The target is the gamma subunit of 2-oxoglutarate ferredoxin oxidoreductase from Bacillota. Its binding site is a helical surface where a tryptophan, methionines and a valine lie among charged side chains.

Target sequence: MRLNVRFAGAGGQGVILSSVLLAKAYGLGEDMNISQTQSYGPEARGGACKAEVVISDEYIDYMKVDDVDVFIAYNQTGYDKYCSDLETKDMVLINSTLVTTNNPDHYHIPGTKIAEEMGKPQVVNMVMLGALTKLLPRLHYDKVMDAIWEDFPASLAVSNMEAFDKGYRFMEEQLLQKQSAS

Starting minibinder, 65 residues: KEKQIHLVLRDFVKAVVRASSDAEDNTAKAGGDGELLSKTAAQFTKDMSKAIKDFAENLSRVLNQ

Every replacement was in the binder's first helix; residues numbered above 140 belong to the target. All structures and binding outcomes here were computed, not measured.

## Variant 1: Lys14Glu

After Lys14Glu, predicted affinity was lower than for the starting design. The binder's lysine had formed salt bridges with the target's Asp142 and Asp146 and rested against Met161. Glutamate probably repelled the two aspartates. The start remained the working design.

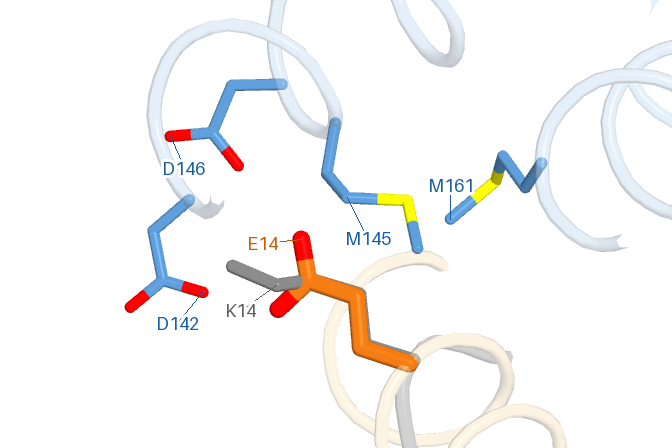
Lys14Glu overlaid on the earlier pose, with the old side chain gray, the new one orange, and target Asp142, Met145, Asp146 and Met161 blue. In every panel, a dashed line is a polar contact in that particular model; the discussion ignores those that don't recur across predictions.

## Variant 2: His6Asn and Val17Ser

Following His6Asn and Val17Ser, the modelled complex was less stable. His6 had hydrogen-bonded to the target's Trp149 and leaned on it, while Val17 sat against Met161, Glu162 and Asp165. Either smaller, polar substitute could have cost useful packing.

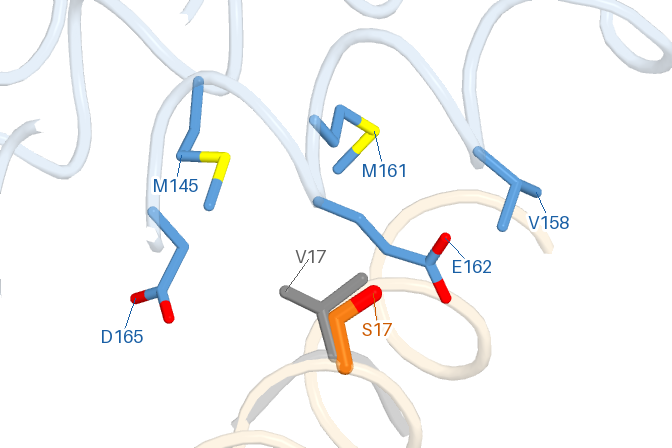
Val17Ser overlaid on the earlier pose, near target Met161, Glu162 and Asp165.

## Variant 3: Ser21Gln

With Ser21Gln, the predicted association seemed to deteriorate. Serine had hydrogen-bonded to the target's Asp165 and nestled against Arg169. The variant could not be placed reliably, but glutamine may have been too long for that space.

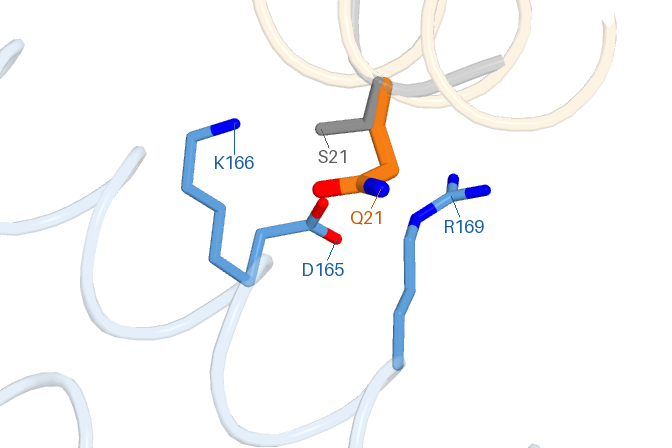
Ser21Gln on the earlier pose, beside target Asp165, Lys166 and Arg169.

## Variant 4: Arg10Ser

Predicted binding under Arg10Ser was impaired. Arginine had made a salt bridge with the target's Asp146 and lain against Trp149. Short, neutral serine presumably filled neither role.

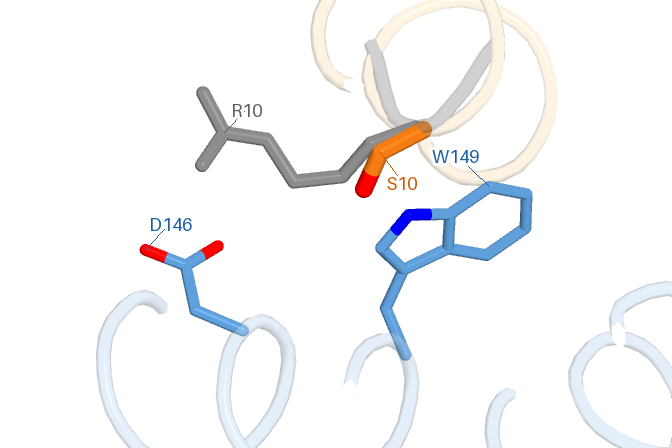
Arg10Ser superimposed on the earlier pose, with target Asp146 and Trp149.

## Variant 5: Lys14His and Ser21Glu

The model suggested that Lys14His with Ser21Glu left affinity lower than before. Histidine, usually neutral, likely gave up lysine's salt bridges to the target's Asp142 and Asp146, while glutamate would bring bulk and negative charge beside Asp165. Their effects could not be separated.

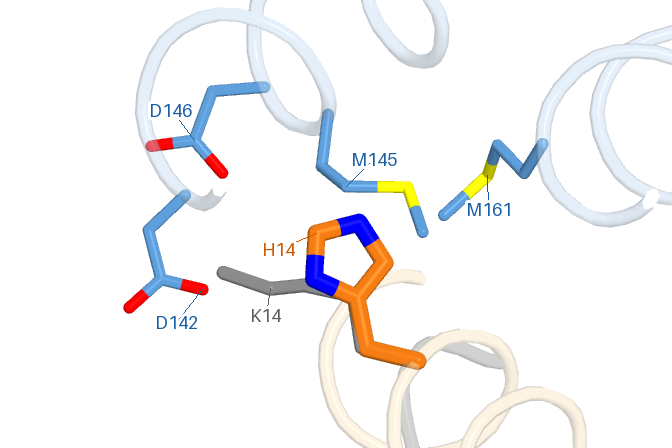
Lys14His on the earlier pose, near target Asp142, Asp146 and Met161.

## Variant 6: Arg18Leu

After Arg18Leu, computed affinity was lower. Arginine had only grazed the target's Tyr141 and Arg169, so its contacts did not explain the loss.

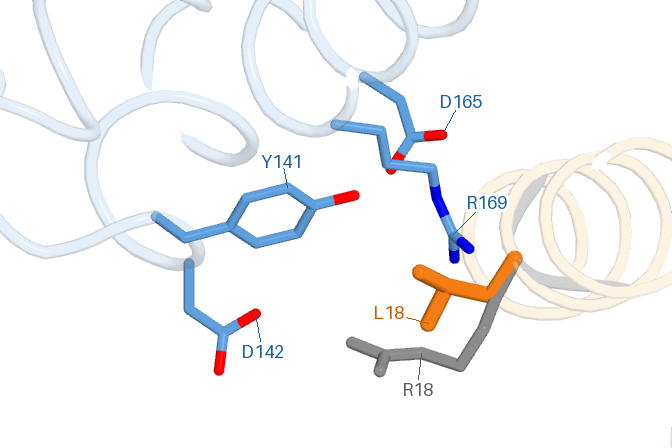
Arg18Leu overlaid on the earlier pose, with target Tyr141, Asp142 and Arg169.

## Variant 7: Val17His

Following Val17His, the predicted complex was less stable. Valine had fitted against the target's Met161, Glu162 and Asp165. No dependable arrangement emerged for histidine, whose wider, polar ring may have suited the methionine poorly.

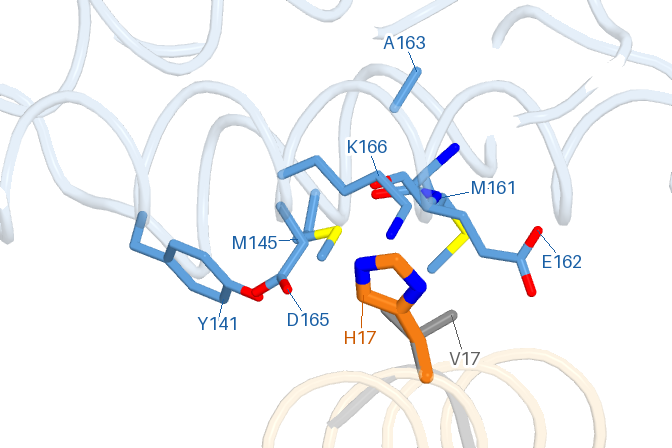
Val17His on the earlier pose, among target Met161, Glu162 and Asp165.

## Variant 8: Asp25Thr

With Asp25Thr, the modelled association seemed to improve, and this became the working design. Aspartate's salt bridge with the target's Arg169 gave way to a glancing contact, while the binder's Ser21 gained a hydrogen bond to that arginine. Arg169 may have been freed to settle more favorably.

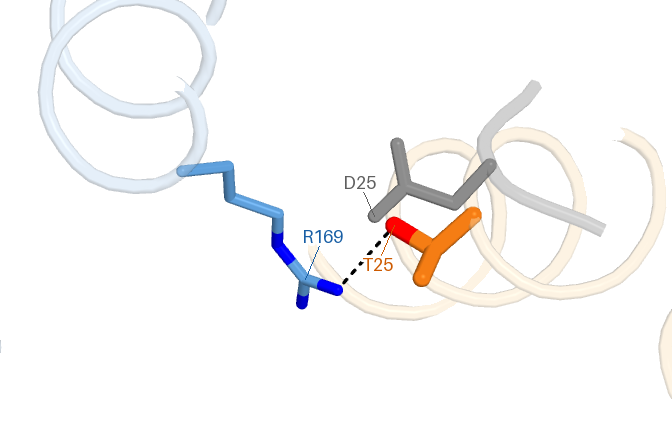
Asp25Thr beside target Arg169.

## Variant 9: His6Arg and Lys14Ile

Under His6Arg and Lys14Ile, predicted binding was greatly impaired. In the working design, His6 hydrogen-bonded to the target's Trp149, and Lys14 paired with Asp146 while touching Met145 and Met161. Isoleucine could not keep that charge pair, and arginine may have disturbed the fit at the tryptophan.

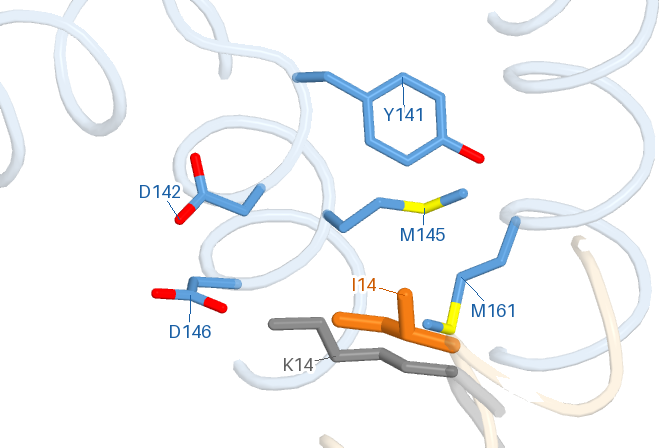
Lys14Ile with target Asp142, Met145, Asp146 and Met161.

## Variant 10: His6Phe

The model suggested that His6Phe left affinity lower than before. Phenylalanine kept the packing and backbone hydrogen bond with the target's Trp149 but lost histidine's additional hydrogen bond. That polar contact apparently offered something a ring alone did not.

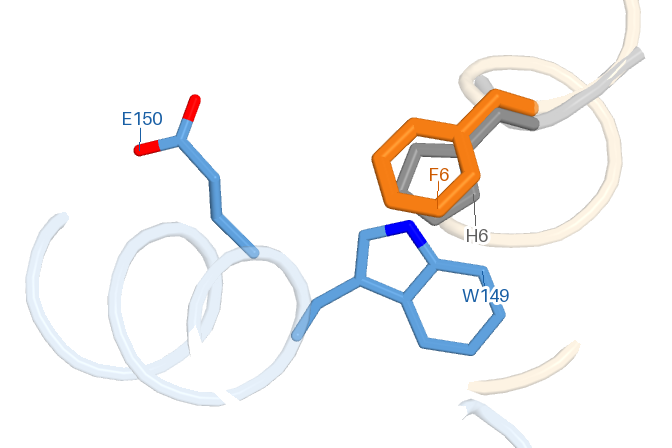
His6Phe next to target Trp149 and Glu150.

## Variant 11: Arg10Ser and Thr25Ser

After Arg10Ser and Thr25Ser, expected affinity was much lower. Arg10 had engaged the target's Asp146 and Trp149, whereas Thr25 only brushed Arg169. Arg10Ser had already hurt on its own, making it a likely cause, though Thr25Ser may have added to the loss.

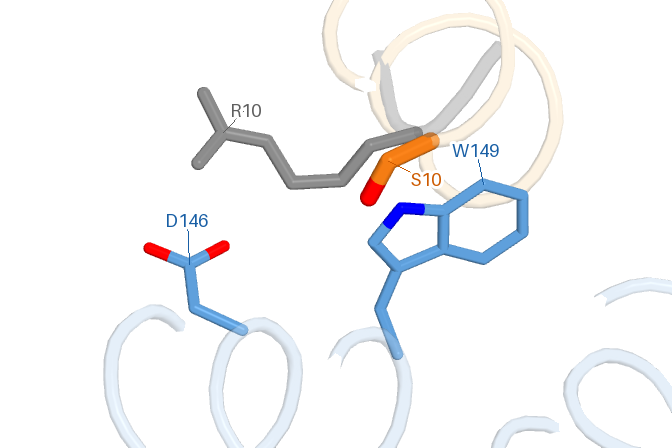
Arg10Ser laid over the earlier pose, beside target Asp146 and Trp149.

## Variant 12: Val17Leu and Lys29Arg

Following Val17Leu and Lys29Arg, the computed complex was more stable, and both were carried forward. Leucine kept only the target's Met161 among valine's partners, and the binder's Ser21 stopped resting against Arg169. Arg29 formed a salt bridge with the target's Glu173, where lysine had made no lasting contact. The gain could have come from that bridge, a better hydrophobic fit, or both.

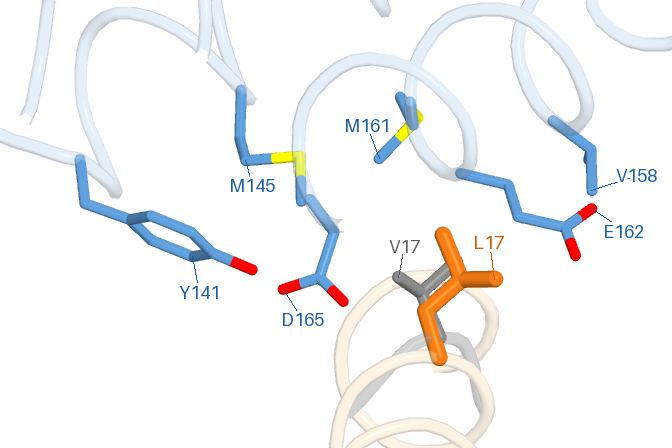
Val17Leu among target Met161, Glu162 and Asp165.

## Variant 13: Leu17Phe

With Leu17Phe, the predicted association seemed to deteriorate sharply. Leucine had sat against the target's Met161, while the new variant had no clear placement. A rigid aromatic ring was probably too bulky here.

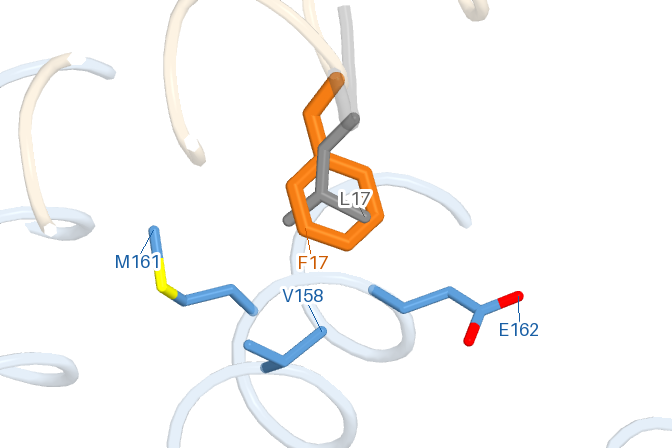
Leu17Phe with target Val158, Met161 and Glu162.

## Variant 14: Arg10Leu and Leu17Tyr

Modelled binding under Arg10Leu and Leu17Tyr was severely impaired. The first replacement removed the charge that paired with the target's Asp146, and the second put a large ring where leucine had met Met161. Both echoed earlier losses, so either could have contributed.

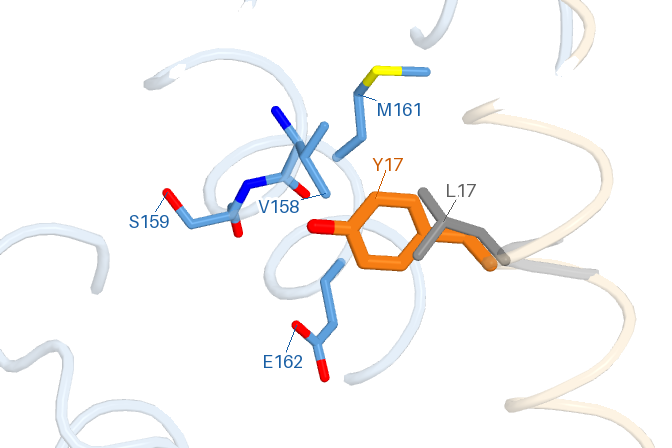
Leu17Tyr on the earlier pose, near target Val158, Met161 and Glu162.

## Variant 15: Ser21Gly

The model suggested that Ser21Gly left affinity higher than before, and it joined the working design. Serine's hydrogen bonds to the target's Asp165 and Arg169 were exchanged for a backbone hydrogen bond to Arg169, and the binder's Thr25 also gained one to that arginine. Although glycine tends to destabilize helices, removing the side chain may have made room for Arg169.

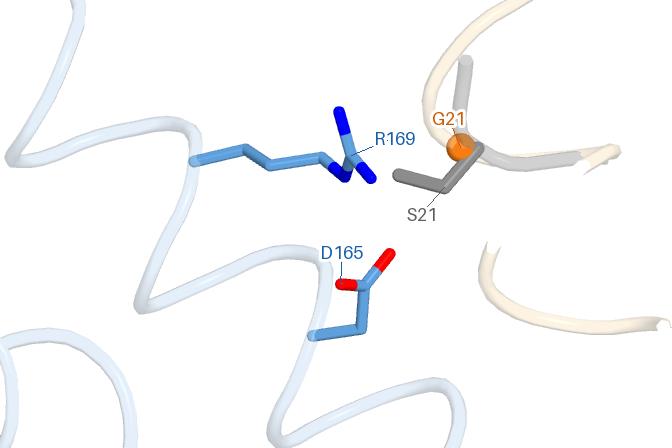
Ser21Gly beside target Asp165 and Arg169.

## Variant 16: Asp22Trp

After Asp22Trp, predicted affinity was lower. Aspartate had formed a salt bridge with the target's Arg169, which tryptophan hardly reached. The binder's Gly21 and Thr25 also lost their hydrogen bonds to it, suggesting that Asp22 had held the arginine in place. A new salt bridge from Arg18 to the target's Asp142 evidently did not compensate.

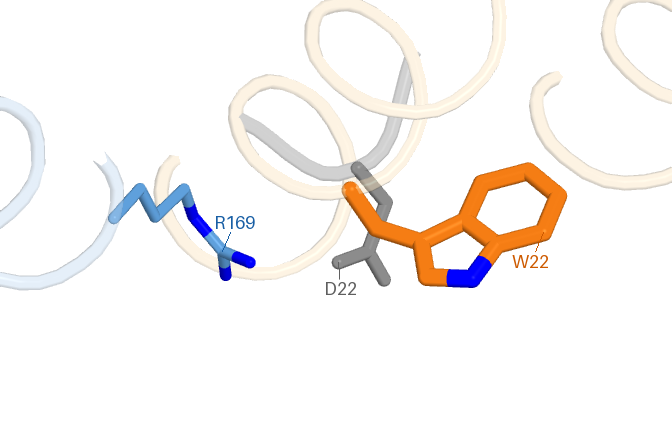
Asp22Trp next to target Arg169.

## Variant 17: Ser20Lys

Following Ser20Lys, the modelled complex was more stable, and the replacement was kept. Serine had lacked a consistent partner, whereas lysine formed a salt bridge with the target's Glu162. This apparently outweighed the like charges now close together: the binder's Lys20 near Lys166, and its Glu24 near Glu162.

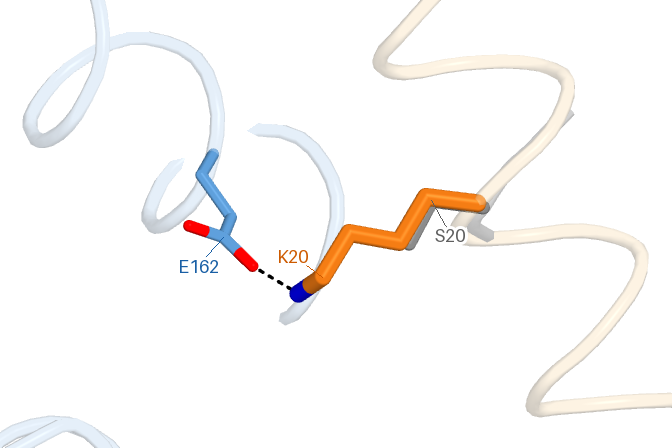
Ser20Lys with target Glu162.

## What this target wants

The best design was variant 17, carrying Val17Leu, Ser20Lys, Ser21Gly, Asp25Thr and Lys29Arg. Its predicted binding was far better than the start's, and its interface was modelled with confidence.

Final sequence: KEKQIHLVLRDFVKAVLRAKGDAETNTARAGGDGELLSKTAAQFTKDMSKAIKDFAENLSRVLNQ

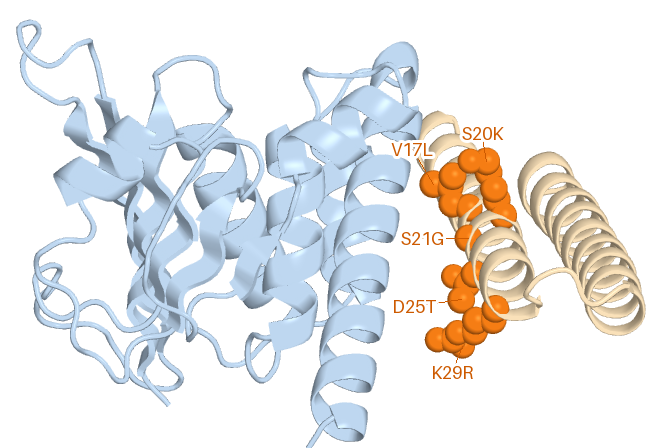
The final complex, with the target pale blue, the binder pale orange and side chains that differ from the start as orange spheres.

The predictions favor a helix that covers the target's Trp149, Val158 and Met161. Histidine at binder position 6 supplies both packing and hydrogen bonding, Leu9 and Val13 (never varied) add nonpolar contact, and position 17 suits an aliphatic side chain such as leucine or valine.

Around that patch, they favor complementary charges: the binder's Arg10, Lys14 and Arg18 facing the target's Asp142 and Asp146, Lys20 facing Glu162, Glu24 facing Lys166, and Arg29 facing Glu173. The target's Arg169 appears best served by glycine at 21, aspartate at 22 and threonine at 25.

The predictions argue against rings at 17, longer side chains at 21, losing the aspartate at 22, and giving up positive charge at 10, 14 or 18.